# Fitting a helical minibinder to an AraC effector-binding domain

How can a helix cover aromatic and aliphatic surface while also satisfying the carboxylates and backbone polar groups scattered through it? Burying hydrocarbon is generally favorable, but a polar group stripped of water needs a new partner. This is the problem posed by our target, an AraC effector-binding domain-containing protein from Bacillota.

Target sequence: MEYRIENLDFEMRIVGKGKSVKTSRPFKIIPLLWGSAKKDGFRQELIDMSWENPKCTLESLLGVCGKEAAITDEDFTYFMGVRYDGEAPSGMETLVIPQSTWAVFPNIPDAWKRLYSEWVPTSGYELANLPCIECYYGPKHKPRHELWVPVIPK

Starting minibinder, 68 residues: DDDDEERQVFAAAAAVPLFRYFIRRLKRAISRGDEEEKEKLIRKARKLFSEQLSTDELLDILERYLFA

Structure prediction before any mutation:
Amino acid sequence: MEYRIENLDFEMRIVGKGKSVKTSRPFKIIPLLWGSAKKDGFRQELIDMSWENPKCTLESLLGVCGKEAAITDEDFTYFMGVRYDGEAPSGMETLVIPQSTWAVFPNIPDAWKRLYSEWVPTSGYELANLPCIECYYGPKHKPRHELWVPVIPK
Amino acid sequence: DDDDEERQVFAAAAAVPLFRYFIRRLKRAISRGDEEEKEKLIRKARKLFSEQLSTDELLDILERYLFA
């Protein structure tokens, strides 16, 4: 399974909005959250903000899901945001990702299943207790999508 | 608009911690001998991941991590 290791030698700030998701229906609800964000202008607002991070593509939208400890039988928070070092606009929040190490996978549709079935058993890494991130890049970027999984060497 | 048609939300960032959540909960139920909670958790995981994994795939992966 194709992957790379990325080290964040700095504290990364992500600005956006958290939404409650029913734990029983995440694969149905999360696409609807992005659809709603497109319709009400929130997605475009995030894209406009992303211009302040020149190392990111114009459309590096992030879906962030926190540590498993924040997941309950009923719900968890899914955070839609962008990397942004400025002050959060009214109605938005800031998430802080500490200095950390990440396994990055370019093939999101299968990546999470193969992560558990193939990668974790053979990689020499453990999953860290930090949020996972989906990266959604612009149309000219390759890959168009990435899954960032926080890891620690065994 | 082309970006929207080529972009698809897979919710994988949620799937990773969700699967880990079930592993943690199952380990706890097993260590306590709570068979009712164990079976409840397996049923919930089967329903949650039903479009992503067959029941056999789900159980194979879970077993791998429950032996730690």

All structures and effects on binding described here are computed predictions, not measurements.

Binder helix 1 supplies most of the starting interface. Its alanine run, A11 to A15, lies among target F27, C65, W112 and E134, and its later turns pass target E68 and D73. Helix 2, the following loop and helix 3 add contacts around target F27, W112 and Y116. Each mutant is made from the running best and compared with it, and changes always refer to binder residues.

## Helix 1 and its polar partners

With R20F/L53Y, the modelled interaction gets weaker. Binder R20 forms a salt bridge with target E68 and hydrogen bonds to the backbone of L127 and A128. Phenylalanine rests against target E68, Y116 and L127 but cannot supply those polar links, a plausible cost. The loop changes too: Y53 trades leucine's packing against target W112 and K113 for contact with Y116 and a bond to the W112 backbone. Neither change is kept.

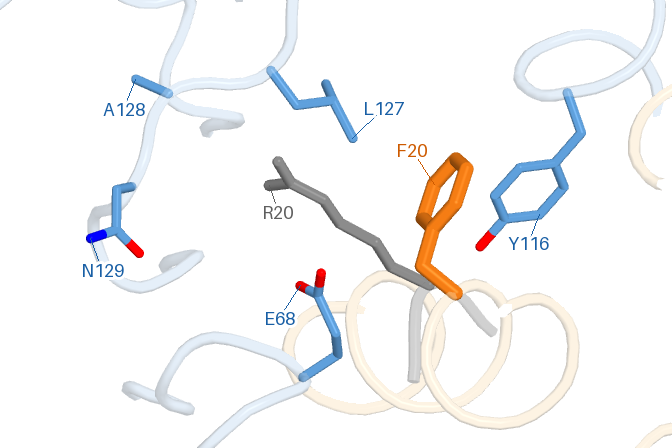
R20F beside target E68, Y116, L127 and A128, with the old side chain gray, the new one orange and target residues blue. Here and below, any dashes link polar atoms that lie close in one sampled model; only those that persist from model to model count as bonds in the text.

F10E/P17Q/R20Q leaves predicted affinity about the same. Binder E10 gives up the ring's packing against target I108 and P109, and Q20 replaces arginine's polar links with a hydrogen bond to target Y116. Meanwhile Q17, whose amide offers donors that proline lacks, bonds to the target backbone at E68 and L130. Gains and losses may cancel, and the starting design remains the running best.

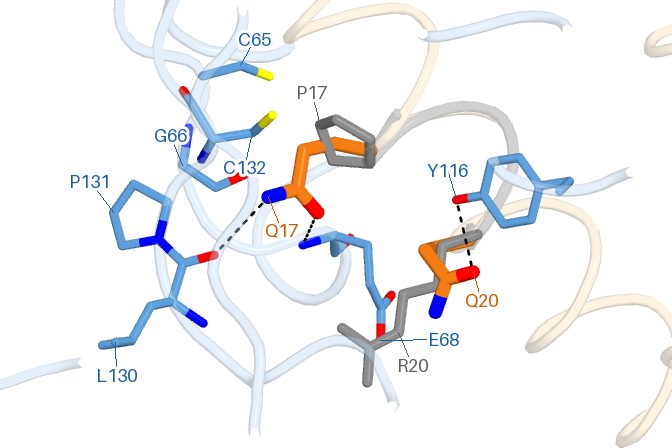
P17Q and R20Q among target C65, E68, Y116, L130 and C132.

The modelled interface deteriorates sharply with R7G/A14G. Removing binder R7 takes a positive charge away from target R43 and R144, but also ends a hydrogen bond to the Y137 backbone. G14 lacks the methyl group that fits against target C65 and F76, and binder A12 loses its backbone bond to target E134. Glycine also favors a helix less than either original residue, so looser structure may compound the lost contacts.

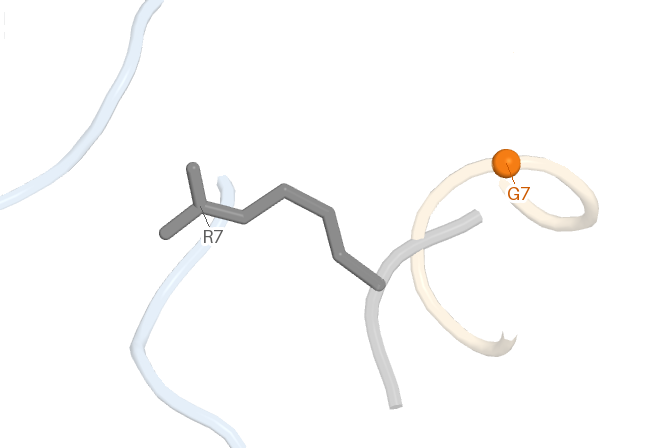
R7G, with the old binder laid onto the new pose and no target residue near enough to draw.

For A13G/R20K/Q52N, predicted affinity is much lower. G13 bonds to target E134 through its backbone but loses alanine's packing along C132 to E134. K20 retains a positive charge yet only grazes target N129, suggesting that charge alone does not reproduce arginine's contacts. The shorter N52 lets go of target F27, W112 and K113. Any of these losses could contribute.

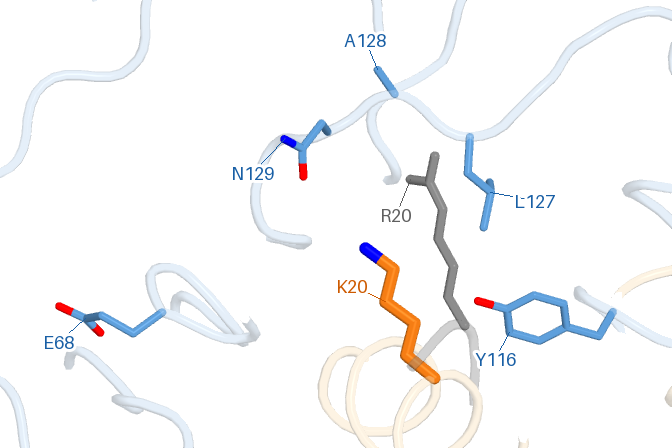
R20K near target E68, L127, A128 and N129.

V9I/P17Q/Y65H makes the modelled interaction stronger. Binder position 9 moves from target P31 and W34 to H145 and gains a backbone bond to N107. Q17 still lies against target C65 and C132 while adding hydrogen bonds to the backbone of G66 and L130. On helix 3, H65 preserves tyrosine's contacts with target Y116 and V120 and reaches P121.

Satisfying the target's backbone is an attractive explanation, although no change is isolated. Notice that the gain comes despite loss of the salt bridge between binder R20 and target E68. All three changes pass into the running best.

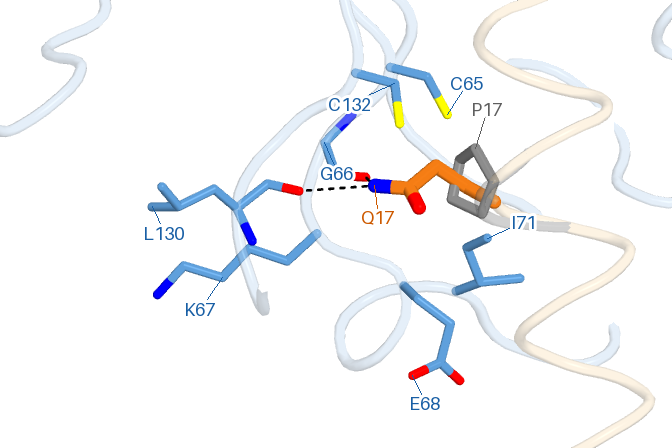
P17Q surrounded by target C65, G66, E68, L130 and C132.

## The alanine run and the target strands

Predicted affinity is lower for A11V/A13V/L53W. The valines touch more of the target, V11 adding P31 and V13 adding C65 and Y78, while W53 keeps leucine's partners. Elsewhere, however, binder A12 loses target L147, and binder F19 and I23 lose W112 and Y116, respectively. Branched side chains may disturb how the helix sits, so a local gain in contact can have a price farther along.

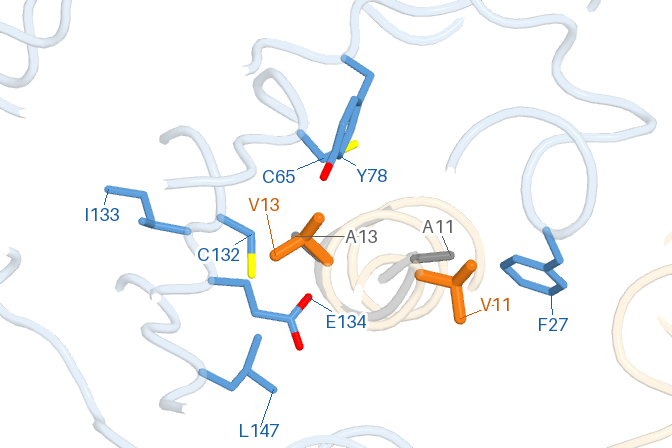
A13V and A11V with target F27, C65, Y78 and C132 to E134.

With A13R/A15W, the modelled interaction becomes far weaker. R13 forms a salt bridge with target E134 and a hydrogen bond to Y136, and W15 adds target Y116 to its neighbors. Yet position 13 leaves target C132 and I133, binder A11 leaves I30, and binder A12 loses both L147 and its backbone bond to E134. The added bulk probably prevents the close approach that alanine allows.

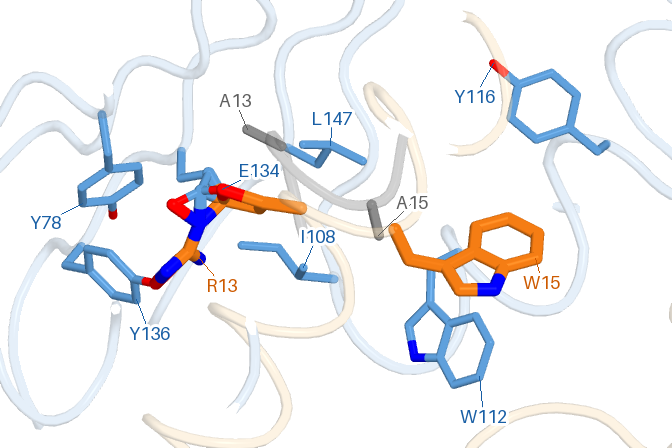
A13R and A15W beside target W112, Y116, E134 and Y136.

I9L/F10W/A13R also gives much lower predicted affinity. L9 keeps target H145 but loses the bond to N107. Binder F10, which in the running best lies against target P31, W34 and Y136, has backbone bonds to Y78 and Y136 that W10 lacks. R13 again pairs with target E134, and again the backbone of binder A12 loses that partner. The repetition casts suspicion on A13R, though it never appears alone.

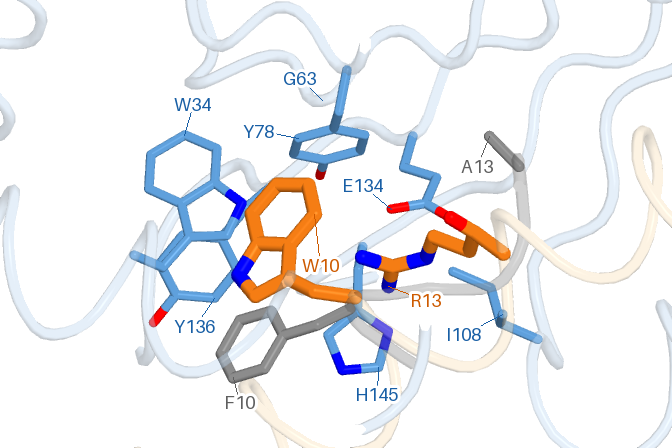
A13R and F10W among target W34, G63, E134 and Y136.

## Around target W112, Y116 and E68

The modelled interface improves with F19M/Q52F. M19 stays against target Y116 while releasing W112. In the binder loop, F52 has the same partners as glutamine, target F27 and W112, and retains the backbone bond to K113. A phenyl ring plausibly suits these aromatic neighbors better than a polar amide does. Binder Q8 also gains a hydrogen bond to target W112, and the I9 backbone gains one to target Y136. The credit cannot be divided, and both changes are carried forward.

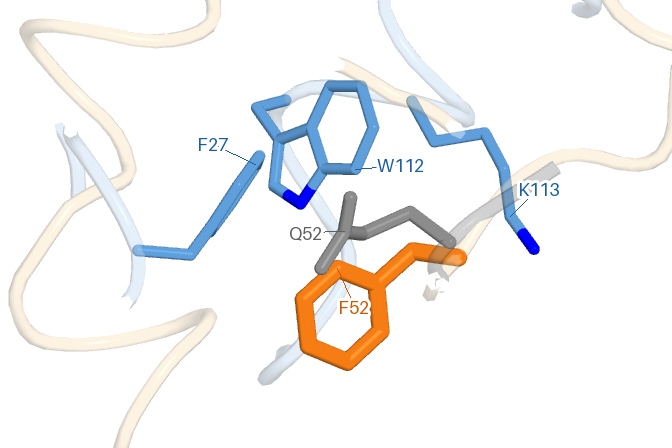
Q52F next to target F27, W112 and K113.

A11G/R20Q/Y21W weakens the modelled interaction. G11 gains a backbone bond to target E134 but gives up packing against F27 and I30. Q20 bonds to target Y116 without reaching the backbone of L127 and A128. W21 exchanges tyrosine's hydrogen bonds to target D73 for one to the I71 backbone. Each position finds a new bond, but together these apparently fail to repay what is lost.

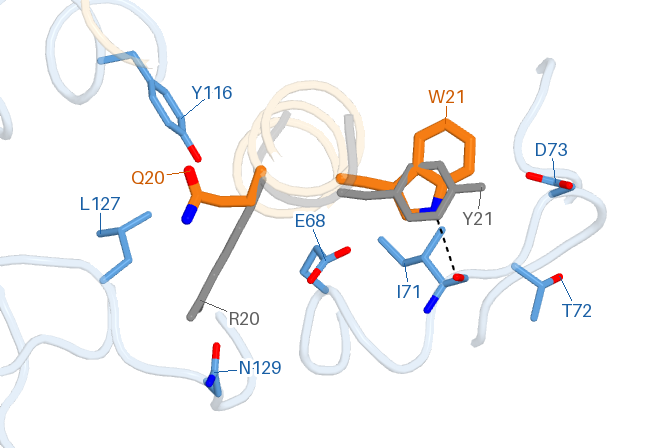
R20Q and Y21W with target E68, I71, D73, Y116 and L127.

For Q8M/R20Q, predicted affinity is lower. Binder Q8 touches target D110 and hydrogen bonds to W112, whereas methionine finds no lasting partner. Q20 again forfeits the bonds to target L127 and A128. Either loss could matter. R20Q appears earlier in a mutant with no net effect, but there it arrives with P17Q, which may compensate; here Q17 is already present.

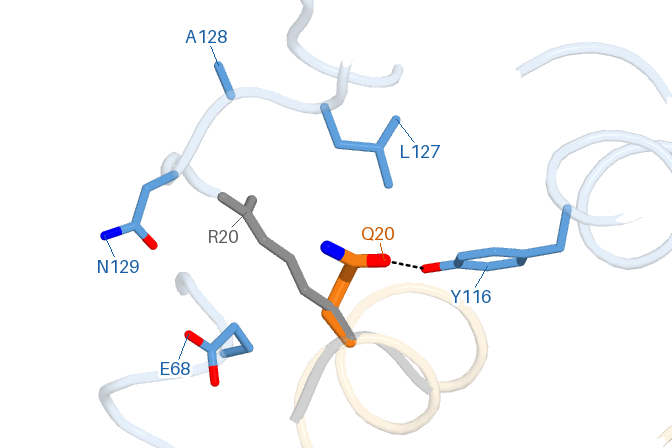
R20Q beside target E68, Y116, L127 and A128.

## The early turns of helix 1

The modelled interface deteriorates with E6R/A11G. Neither glutamate nor arginine at binder position 6 holds a stable target contact in this background. G11 once more trades packing against target F27 and I30 for a backbone bond to E134. The missing methyl group and added flexibility are the likelier causes, although charge reversal can act at a distance.

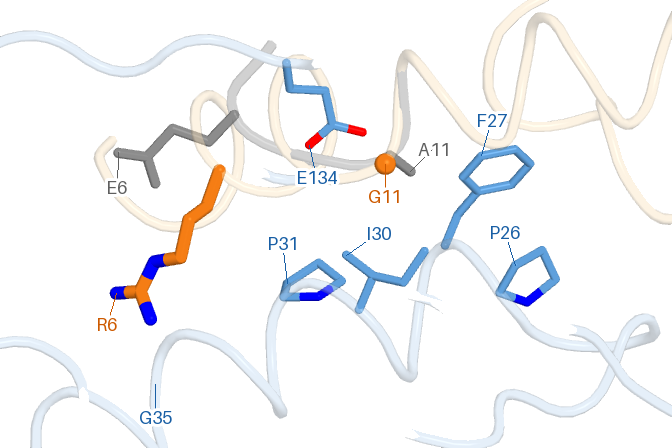
A11G and E6R with target F27, I30, P31 and E134.

R7Q/I9T/R20A yields a weaker modelled interaction. Q7 leaves target P31 for Y136 and a hydrogen bond to R144. The smaller, more polar T9 touches target W34 and Y136 but loses P109, H145 and the backbone bond to Y136. A20 retains only its backbone bond to target Y116. The losses at positions 9 and 20 may outweigh the new bond at 7.

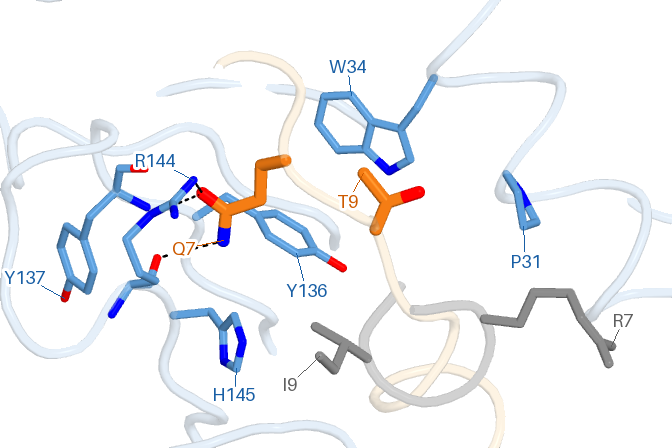
I9T and R7Q near target W34, Y136, R144 and H145, with the old binder laid onto the new pose.

Predicted affinity falls with I9V/A11R/M19Y. V9 keeps target H145 and picks up I108, but leaves P109 and Y136. R11 swaps target I30 for P31 and bonds to E134 through its backbone, bringing a charge among nonpolar neighbors without forming a salt bridge. Y19 regains contact with target W112. A poor match at position 11 is plausible, but the other changes cloud that reading.

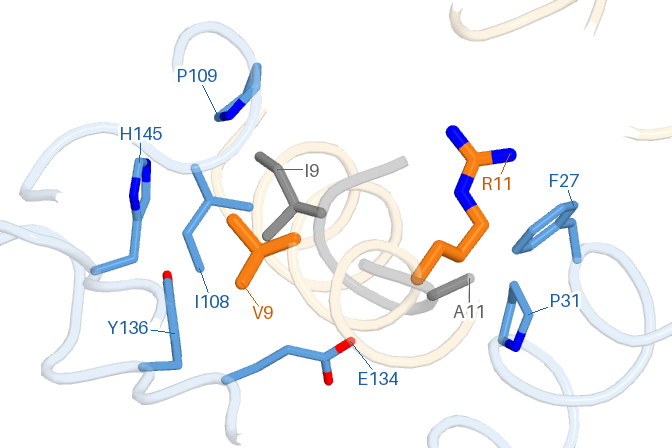
I9V and A11R among target F27, P31, I108, Y136 and H145.

With F10E/A12G, the modelled interaction gets weaker. Binder position 10 abandons target P31, W34 and Y136 and places a carboxylate by nonpolar I108 and P109. G12 keeps its backbone bond to target E134 but no longer touches W112 or L147. The earlier mutant containing F10E holds level, so any cost of losing the ring probably depends on its setting and the accompanying changes.

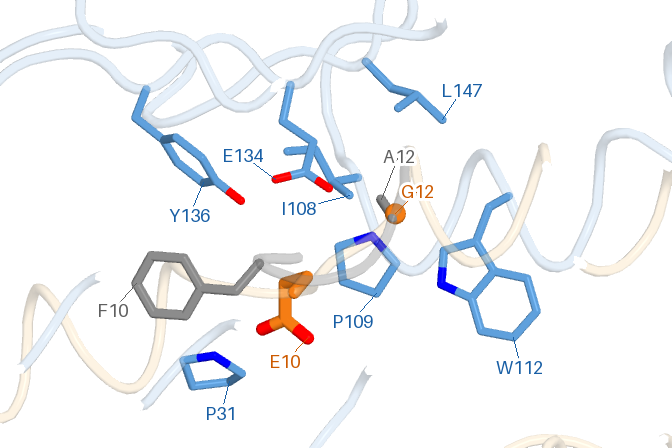
F10E and A12G with target P31, I108, P109, W112, E134 and L147.

A12Y/L53Y lowers predicted affinity. Y12 retains target W112 and the backbone bond to E134, but extends toward I108 and P109 instead of L147. Binder E5 and I9 both lose target P109, suggesting that the ring displaces its own neighbors. Y53 adds hydrogen bonds to the target backbone at W112 and K113, yet the pair is a net loss.

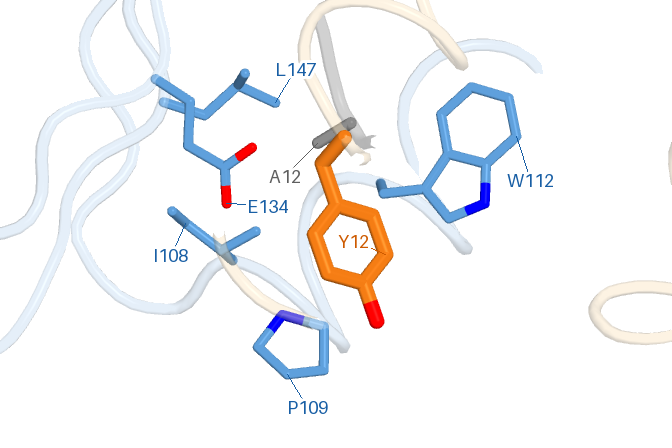
A12Y beside target I108, P109, W112, E134 and L147.

## Helix 1 and the flanking helices

The modelled interface deteriorates greatly with L18G/K44Y/R64P. G18 loses leucine's hydrophobic contacts with target P26, I71 and F76. P64 loses the hydrogen bond to the target S117 backbone and may distort helix 3. Although Y44 bonds to the target backbone at T23 and I71, the binder as a whole settles into a different position. Lost packing and disrupted helices could both contribute.

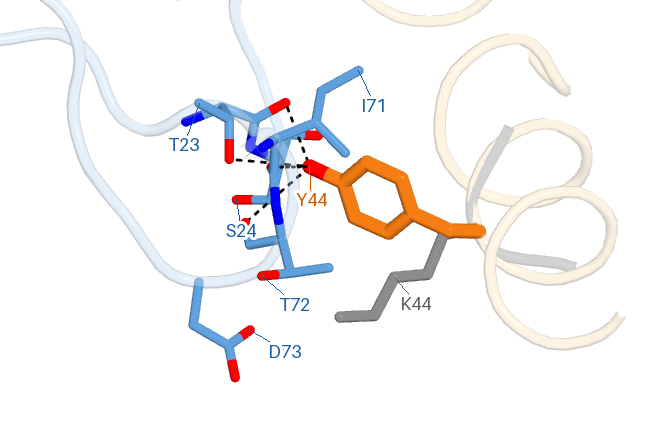
K44Y near target T23, S24, I71 and D73.

Predicted affinity is essentially unchanged by A12G/R64Y, and the running best stays. G12 again loses target W112 and L147 while preserving its backbone bond to E134. Y64 exchanges the bond to target S117 for packing against P121. Either both changes are tolerated or their effects offset. This cautions against blaming glycine alone for the F10E/A12G result.

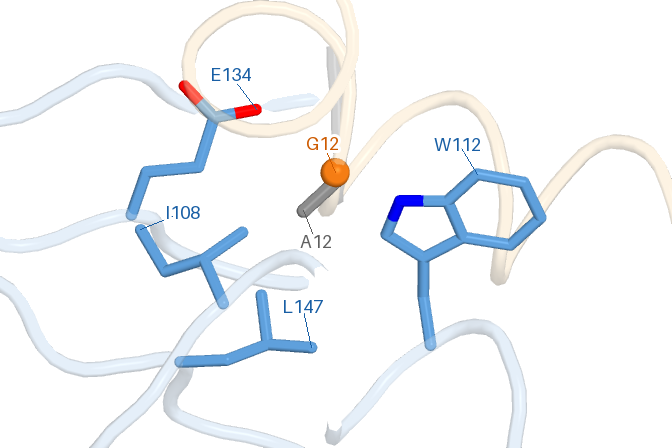
A12G with target I108, W112, E134 and L147.

## What the target asks of a binder

The overall best design combines V9I/P17Q/Y65H with F19M/Q52F. Its modelled interaction is far stronger than that of the starting design, and its interface is predicted with confidence.

Final sequence: DDDDEERQIFAAAAAVQLMRYFIRRLKRAISRGDEEEKEKLIRKARKLFSEFLSTDELLDILERHLFA

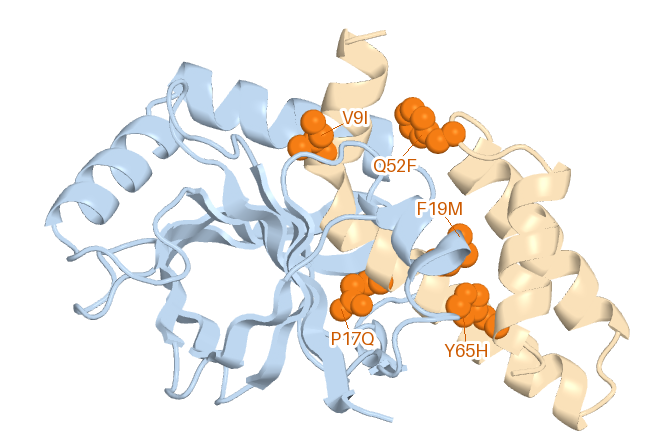
The whole final complex, with the target pale blue, the binder pale orange and side chains that differ from the start as orange spheres.

The predictions favor a closely seated helix 1 with alanines at binder positions 11 to 15, where the binder backbone can satisfy target E134. Larger nonpolar residues flank this run: I9 and F10 near target Y136, V16 against W112 and Y116, and L18 against P26, I71 and F76. Methionine at 19 and phenylalanine at 52 are favored as a pair along the target's aromatic surface.

At the polar positions, the favored design has glutamine at 17 and arginine at 20 reaching the target backbone, with Q8 bonding to target W112, Y21 to D73 and H65 to the Y116 backbone. These preferences are inferred from combined changes, so each is provisional.

The predictions argue against bulky or branched side chains in the alanine run, even when they offer a salt bridge. They also disfavor combinations that put glycine at 11, 13, 14 or 18, or proline in helix 3, although glycine at 12 can be tolerated. Above all, they favor adding contacts around the alanine run while preserving its close fit.